Nanobody substitutions against a rhodanese-like domain-containing protein

Target, a rhodanese-like domain-containing protein from Flavobacteriaceae: MITLEDFKKEVIGKNVQLIDVRTKREYISGHIDNAILIPIANKEYFITEVQKLDKNKPVYIYCHTGVRSKKASSLLEEIGFLKIYNFTDGWKVWSKQQTP

Starting nanobody, numbered sequentially along the chain: EVQLVESGGGVVQPGGSLRLSCAASGFTLSRYFMYWYRQAAGIERELIASIFLSGETLYVDSVKGRFTISRDNSENTMYLQMNSLRAEDTGLYYCATTIKLRGRPVDVWGQGTLVTVSS

Predicted structure:
């Protein structure tokens, strides 16, 4: 898992593998800039889409509150991803940071 | 040294059955998430079935109910039982996985075994 401070350092303004594992409806309502939507709810789709990523490079994942992204993190580990950073604070915390 | 070898492909009539085998060497198959892919002519390979370390299985909709993935850990071999075959199942079938060698992910693919469904 990764803290909000470290997540900001690794993600903001950088070309990284950042995955939103929430629903399409949640994603359209608001998501972290440059996040790619790969919903965990459909495991077959999730497995298919993550094969397009680079398993040697870091992957950063989040959902709303960390529950779904914990499941996704475990699956990415089984698939063979080397560096998996679960932002467990999720969209719930991130969206509040965007409010001045 | 690390290898996957598919076998069991052939020519079969529509509605027929085939059993594909995927033999692993150089690593223990049951330690890794294993996949079956297929590739029809002119199309990119598609994932069709997976087996988790736990033994849980997943299938894409086009094969669900017709194909069954399994493994025999004593033989270090994964299987794909294909029933009720259709013309659209024709293609080259691959098994694949990602293993960790010295802490780095390495993709391992078999050479493929050809399945032809024709009358």

All structures and outcomes here are computed rather than measured, with each effect judged by comparing predicted interfaces.

Mutant 1. Phe52→Met + Leu53→Arg against the starting design: the advantage in predicted binding goes to the mutant. Both positions are in CDR2. Phe52 rests on the target's Leu75, and methionine keeps that contact while also reaching Glu78. Leu53 simply lies against target Glu78, whereas arginine preserves the packing and adds a backbone hydrogen bond to it and a salt bridge to neighbouring Glu77. A positive side chain plausibly suits this acidic stretch of helix, though either substitution could supply the gain. Both are carried forward in the running best.

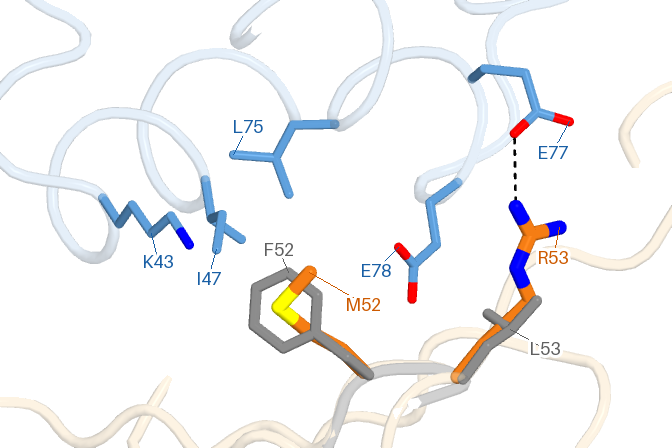
Phe52→Met + Leu53→Arg near target Leu75, Glu77 and Glu78, with old side chains gray, new ones orange and target residues blue. Dashes in these pictures mark polar contacts in a single prediction; some don't hold up in repeat predictions, and the text doesn't count them.

Mutant 2. The computed verdict on Tyr35→Asn + Thr98→Asp is greatly reduced binding. In CDR1, asparagine retains the tyrosine's hydrogen bond to target Gln51. In CDR3, aspartate trades the threonine's hydrogen bond and packing with target Lys55 for a salt bridge. The binder's Met52 picks up target Lys43, but its Leu58 loses that residue, and its Pro105 comes away from target Lys55 and Asn56. The new charge pair seems poor compensation for the lost packing.

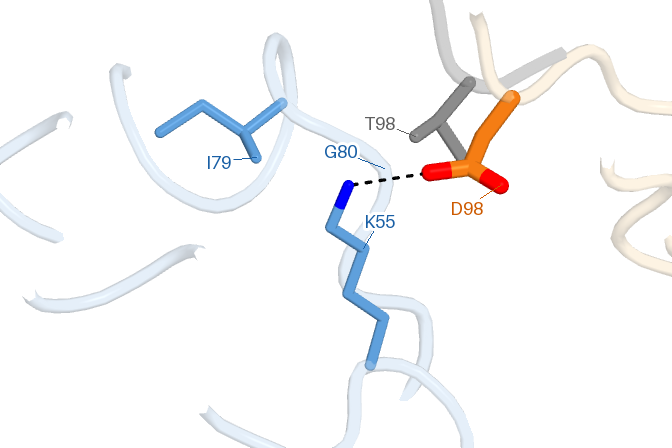
Thr98→Asp beside target Lys55, Ile79 and Gly80.

Mutant 3. Versus the running best, Phe33→Arg + Pro105→Asn is predicted to be much the weaker binder. Phe33 in CDR1 covers the target's Ile47, Leu75, Glu78 and Ile79, while Pro105 in CDR3 sits against its loop residues Lys55, Asn56 and Leu82. The mutant cannot be placed reliably, so its contacts are unknown. Putting a charge on a largely hydrophobic patch is a likely cost, but the asparagine may also contribute.

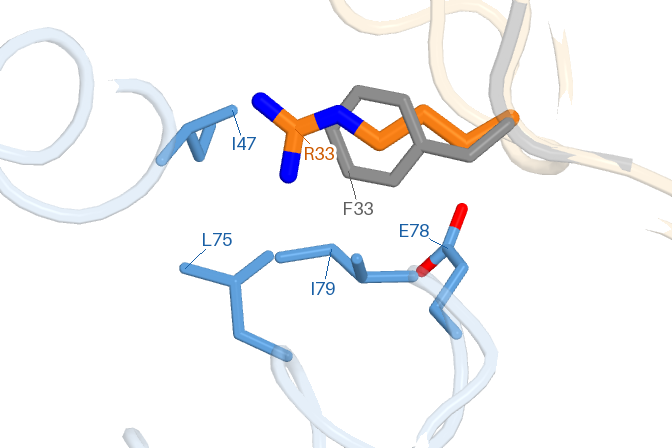
Phe33→Arg, overlaid on the earlier design's pose, with target Ile47, Leu75, Glu78 and Ile79.

Mutant 4. With Ser54→Glu + Pro105→His, the binder's modelled hold on the target is far weaker. Ser54 in CDR2 only grazes target Glu78, and Pro105 supplies the loop packing just described. No trustworthy arrangement emerges for the mutant. Glutamate might be repelled by the acidic helix, and histidine might be too bulky for the proline's place.

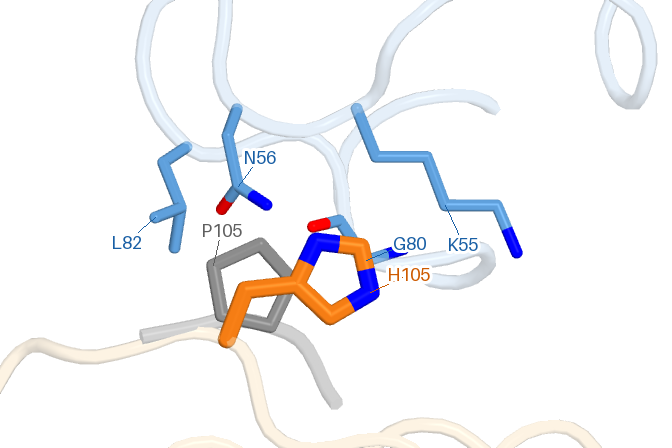
Pro105→His among target Lys55, Asn56, Gly80 and Leu82.

Mutant 5. In predicted binding, Lys100→Gly + Gly103→Ser is impaired. Both original CDR3 residues brush the target's Leu82. Ser103 still does, while Gly100 has no consistent partner. Over in CDR2, the binder's Arg53 loses its salt bridge to target Glu77. Moving a glycine could alter the loop's flexibility and the way the nanobody sits, but the local contacts explain little.

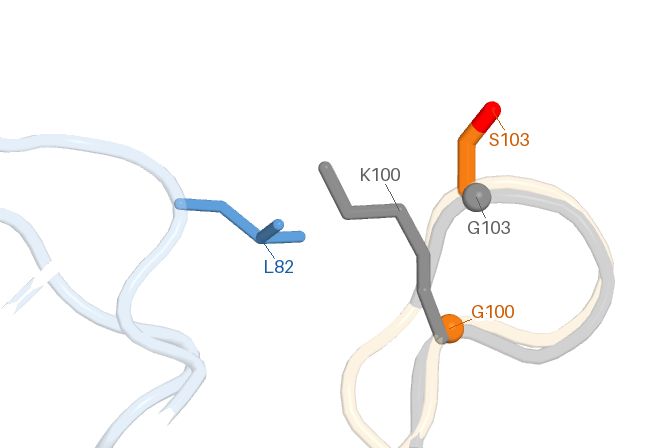
Lys100→Gly + Gly103→Ser next to target Leu82.

Mutant 6. Glu56→Leu + Arg104→Glu against the running best: the running best has a large advantage in predicted binding. Glu56 in CDR2 forms a salt bridge with target Lys43, which leucine cannot make. Arg104 in CDR3 has only glancing contact with target Asn56. The mutant's placement is uncertain, and although the missing bridge is a natural suspect, the charge reversal at 104 cannot be excluded.

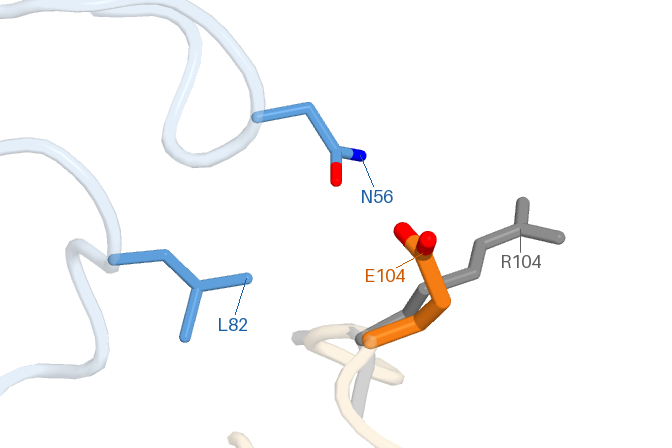
Arg104→Glu near target Asn56 and Leu82.

Mutant 7. For Leu58→Asn + Tyr59→Ser, the verdict is a steep fall in predicted binding. In CDR2, Leu58 lies across the target's Lys43, Glu44 and Ile47, while Tyr59 just reaches that same glutamate. There is no dependable model of the new contacts. Asparagine is close to leucine in size but polar, so it may be a poor partner for the isoleucine and the aliphatic stems of the charged residues.

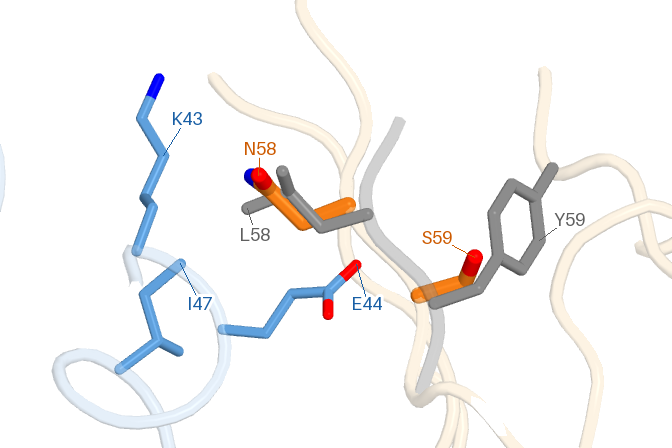
Leu58→Asn + Tyr59→Ser facing target Lys43, Glu44 and Ile47.

Mutant 8. Compared with the running best, Phe33→Arg + Arg104→Glu is expected to bind far more weakly. The ring covering target Ile47, Leu75, Glu78 and Ile79 is again removed, along with the arginine that skims target Asn56, and the complex is left poorly defined. Each substitution has now appeared in two heavy losses, but always with a partner, so neither can be blamed alone.

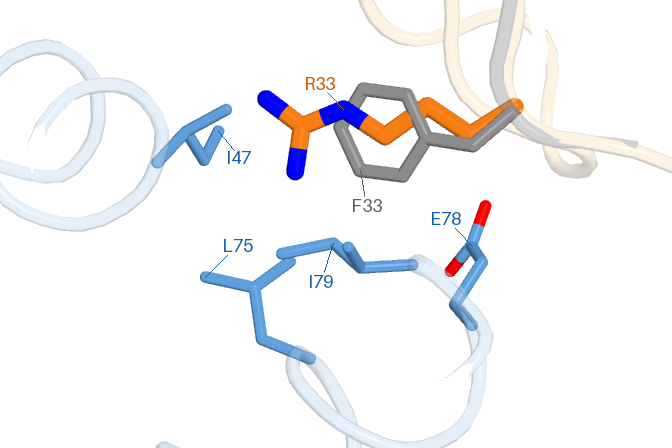
Phe33→Arg, superimposed on the earlier design's pose, beside target Ile47, Leu75, Glu78 and Ile79.

Mutant 9. With Leu58→Ser, the binder's predicted hold is weaker. Where leucine packs against target Lys43, Glu44 and Ile47, the short, polar serine hardly reaches them. This substitution stands alone, so the loss belongs to position 58 and probably reflects reduced nonpolar contact with the helix in this background.

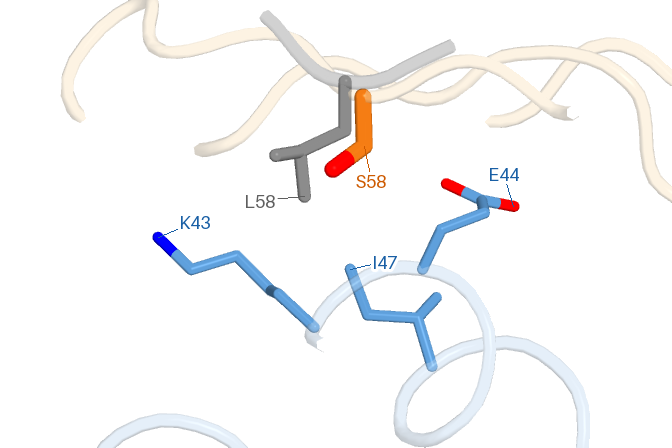
Leu58→Ser opposite target Lys43, Glu44 and Ile47.

Mutant 10. In computed binding, Thr98→Glu is severely impaired. Threonine both hydrogen-bonds to target Lys55 and leans against it. Glutamate looks like a natural partner for lysine, yet the mutant finds no convincing position on the target. Together with the aspartate in mutant 2, this suggests that the site tolerates a carboxylate poorly, perhaps because stripping away its water costs more than a salt bridge returns.

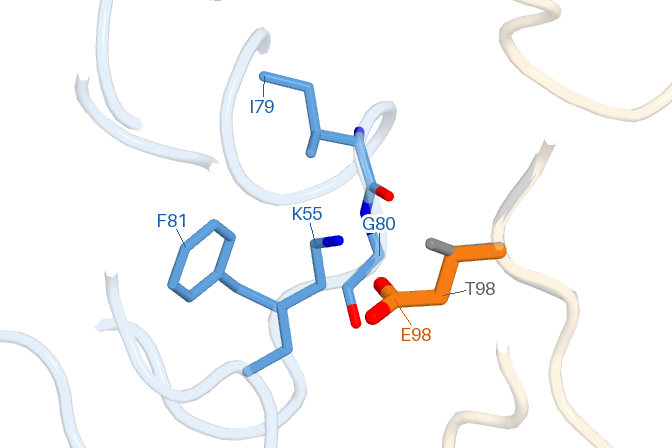
Thr98→Glu, overlaid on the earlier design's pose, with target Lys55, Ile79, Gly80 and Phe81.

Mutant 11. Gly103→Ile against the running best: predicted binding favors the running best by a wide margin. The glycine scarcely meets target Leu82, and the mutant's pose is unresolved, so the contacts do not explain the loss. Glycine permits backbone angles that a bulky, β-branched residue resists, and CDR3 may need that freedom or simply the room.

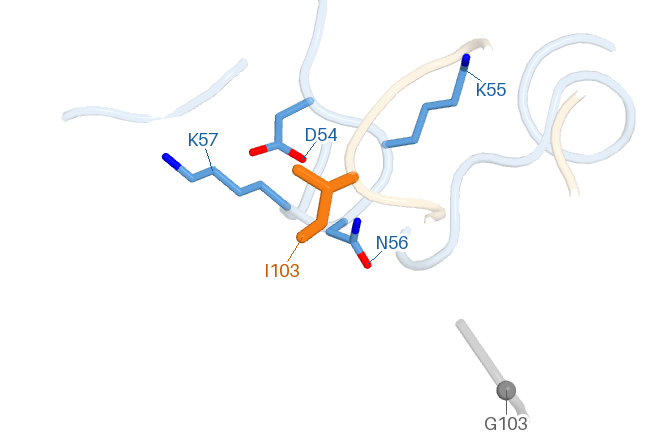
Gly103→Ile, placed on the earlier design's pose, near target Asp54, Lys55, Asn56 and Lys57.

Mutant 12. The modelled verdict on Met52→Lys + Thr98→Leu is sharply reduced binding. Met52 lies against target Leu75 and Glu78, and Thr98 engages target Lys55. The new side chains cannot be located with confidence. Lysine would bring a charge close to the target's leucine, while leucine at 98 adds bulk and lacks a hydroxyl for hydrogen bonding. Either could be responsible.

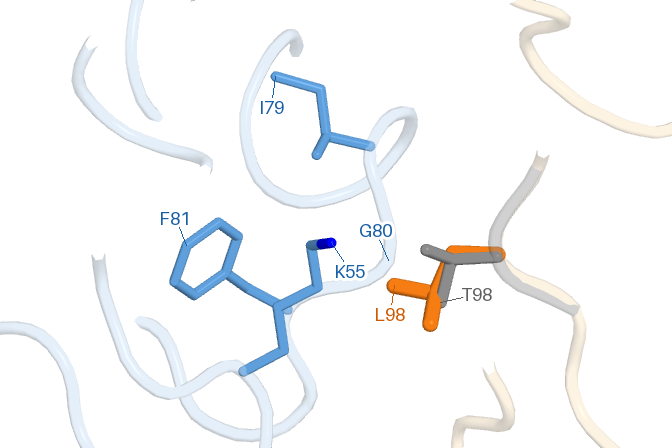
Thr98→Leu, superimposed on the earlier design's pose, beside target Lys55, Ile79, Gly80 and Phe81.

Mutant 13. Versus the running best, Phe33→Leu + Tyr59→Asn is predicted to be the stronger binder. Leucine keeps the packing on target Glu78 and Ile79 but gives up Ile47 and Leu75. Asn59 turns a marginal contact with target Glu44 into a backbone hydrogen bond. In CDR3, Lys100 settles onto target Leu82, while Thr98 stops packing against target Lys55. The smaller side chains may let the nanobody seat more comfortably. Both substitutions join the running best.

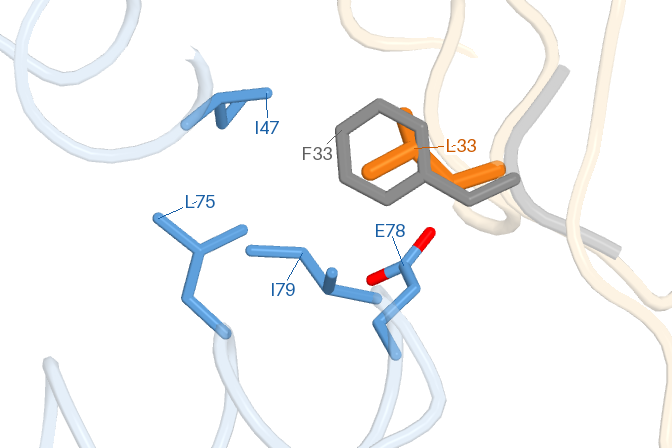
Phe33→Leu facing target Ile47, Leu75, Glu78 and Ile79.

Mutant 14. With Leu33→Asn + Pro105→Leu, the binder's computed hold is much weaker. Leu33 rests on target Glu78 and Ile79, and Pro105 on target Lys55, Asn56 and Leu82, but no reliable pose shows what their replacements do. The result is consistent with position 33 needing a nonpolar residue and position 105 having little spare room, though the effects are not separated.

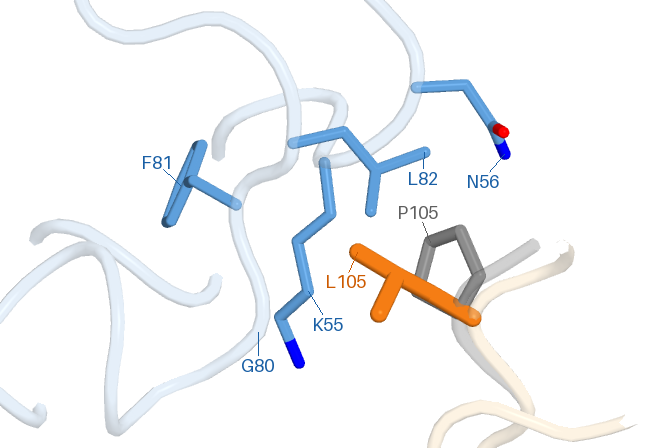
Pro105→Leu, overlaid on the earlier design's pose, near target Lys55, Asn56 and Leu82.

Mutant 15. The reversion Leu33→Phe impairs predicted binding. The ring keeps target Glu78 and Ile79 and regains Ile47, but the binder's Tyr35 loses its own contact with that isoleucine. Added packing of framework Leu47 on target Thr48, and of binder Thr98 on target Lys55, does not rescue the mutant. Because Asn59 is retained, this isolates leucine as the preferred residue at 33, possibly because phenylalanine competes with Tyr35 for space in this background.

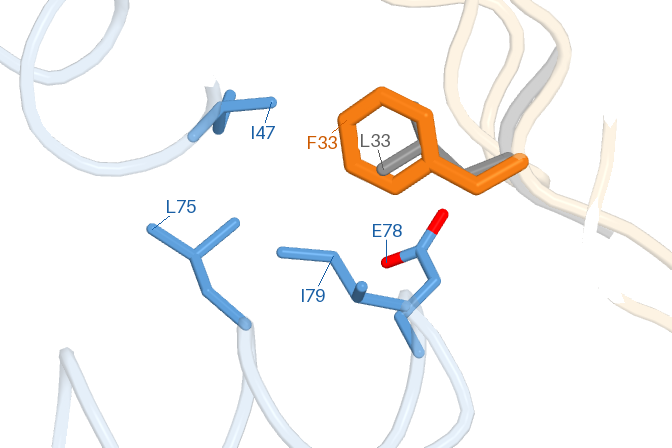
Leu33→Phe with target Ile47, Leu75, Glu78 and Ile79.

Mutant 16. Leu58→Gly + Arg104→Asn against the running best: a tie in predicted binding. Glycine reduces the leucine's packing on target Lys43 and Glu44 to a light touch. Arg104 skims target Asn56 and Leu82, and asparagine only the former. Meanwhile the binder's Leu47 and Val60 pack against target Glu44, and its Arg53 gains a salt bridge to target Glu78. These gains, absent with serine at 58, may offset the missing leucine. The running best is retained.

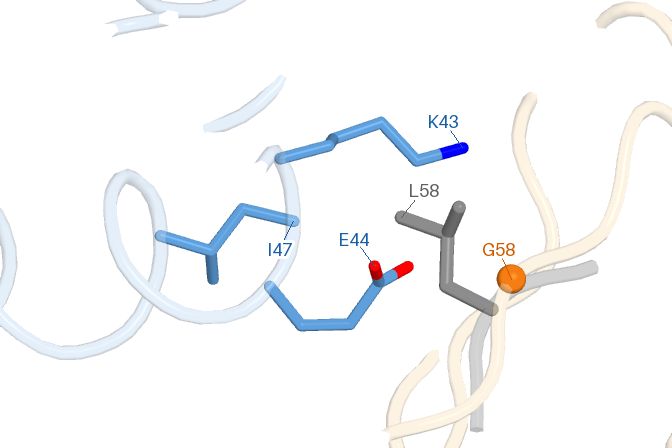
Leu58→Gly beside target Lys43, Glu44 and Ile47.

Mutant 17. The computed verdict on Pro105→Ala is improved binding. Alanine maintains the packing on target Lys55 and Leu82, and the contact with target Asn56 becomes a backbone hydrogen bond. The binder's Thr98 also packs against target Lys55 again. Unlike proline, alanine has a backbone NH and no ring restraining the chain, which may allow the new bond without adding bulk. Ala105 is carried forward.

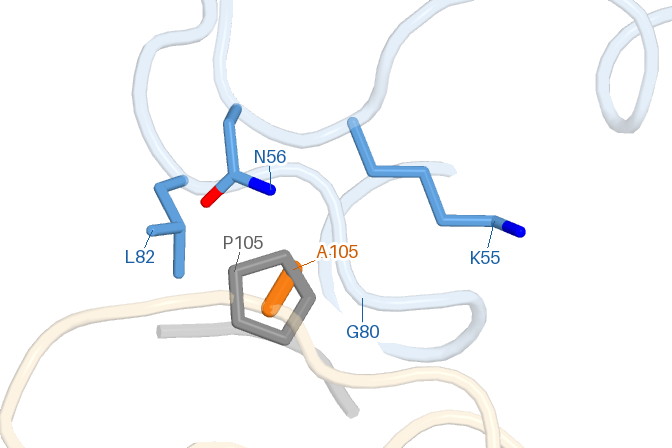
Pro105→Ala among target Lys55, Asn56, Gly80 and Leu82.

Mutant 18. Relative to the running best, Tyr35→Phe + Arg104→Lys is expected to be the weaker binder. Phenylalanine stays on target Ile47 but, lacking the hydroxyl, loses the hydrogen bond to target Gln51. Arg104 by now packs against target Asn56, whereas lysine only brushes that residue and target Leu82. Either loss could matter, and a new contact from binder Thr98 to target Gly80 apparently does not make up the difference.

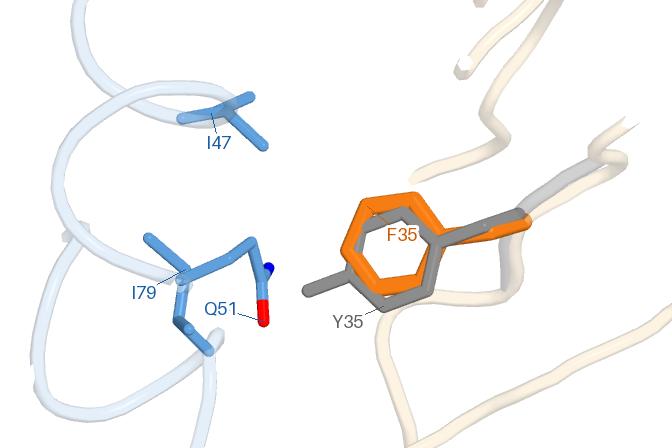
Tyr35→Phe near target Ile47, Gln51 and Ile79.

The best design overall is mutant 17, which carries Phe33→Leu + Phe52→Met + Leu53→Arg + Tyr59→Asn + Pro105→Ala. Its interface is modelled with confidence, and it is predicted to bind far better than the starting nanobody.

Its sequence: EVQLVESGGGVVQPGGSLRLSCAASGFTLSRYLMYWYRQAAGIERELIASIMRSGETLNVDSVKGRFTISRDNSENTMYLQMNSLRAEDTGLYYCATTIKLRGRAVDVWGQGTLVTVSS

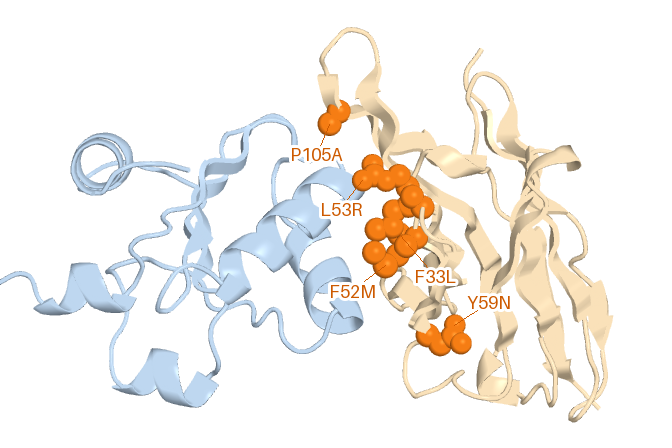
The whole final complex, with the target pale blue, the binder pale orange and side chains that differ from the start as orange spheres.

On the target's helices, the predictions favor nonpolar packing flanked by matched polar groups. Binder position 33 does best with leucine against target Glu78 and Ile79, while binder Tyr35 offers a ring to target Ile47 and a hydroxyl to Gln51. In CDR2, Met52 and Arg53 are favored as a pair at target Glu77 and Glu78, and an acidic residue at 56 complements target Lys43. Leucine is preferred to serine at binder position 58, although its packing seems replaceable.

At the target's Lys55, Asn56 and Leu82, the predictions favor compact CDR3 residues: threonine at 98, glycine at 103 and alanine at 105, with the binder's Asp107 supplying the salt bridge to the lysine and its Lys100 and Arg104 adding packing. The clearest things to avoid in the binder are glutamate at 98 and isoleucine at 103. Paired substitutions also argue, less directly, against polar or charged residues at 33, larger side chains at 105, glutamate at 104, and giving up Tyr35 or Glu56.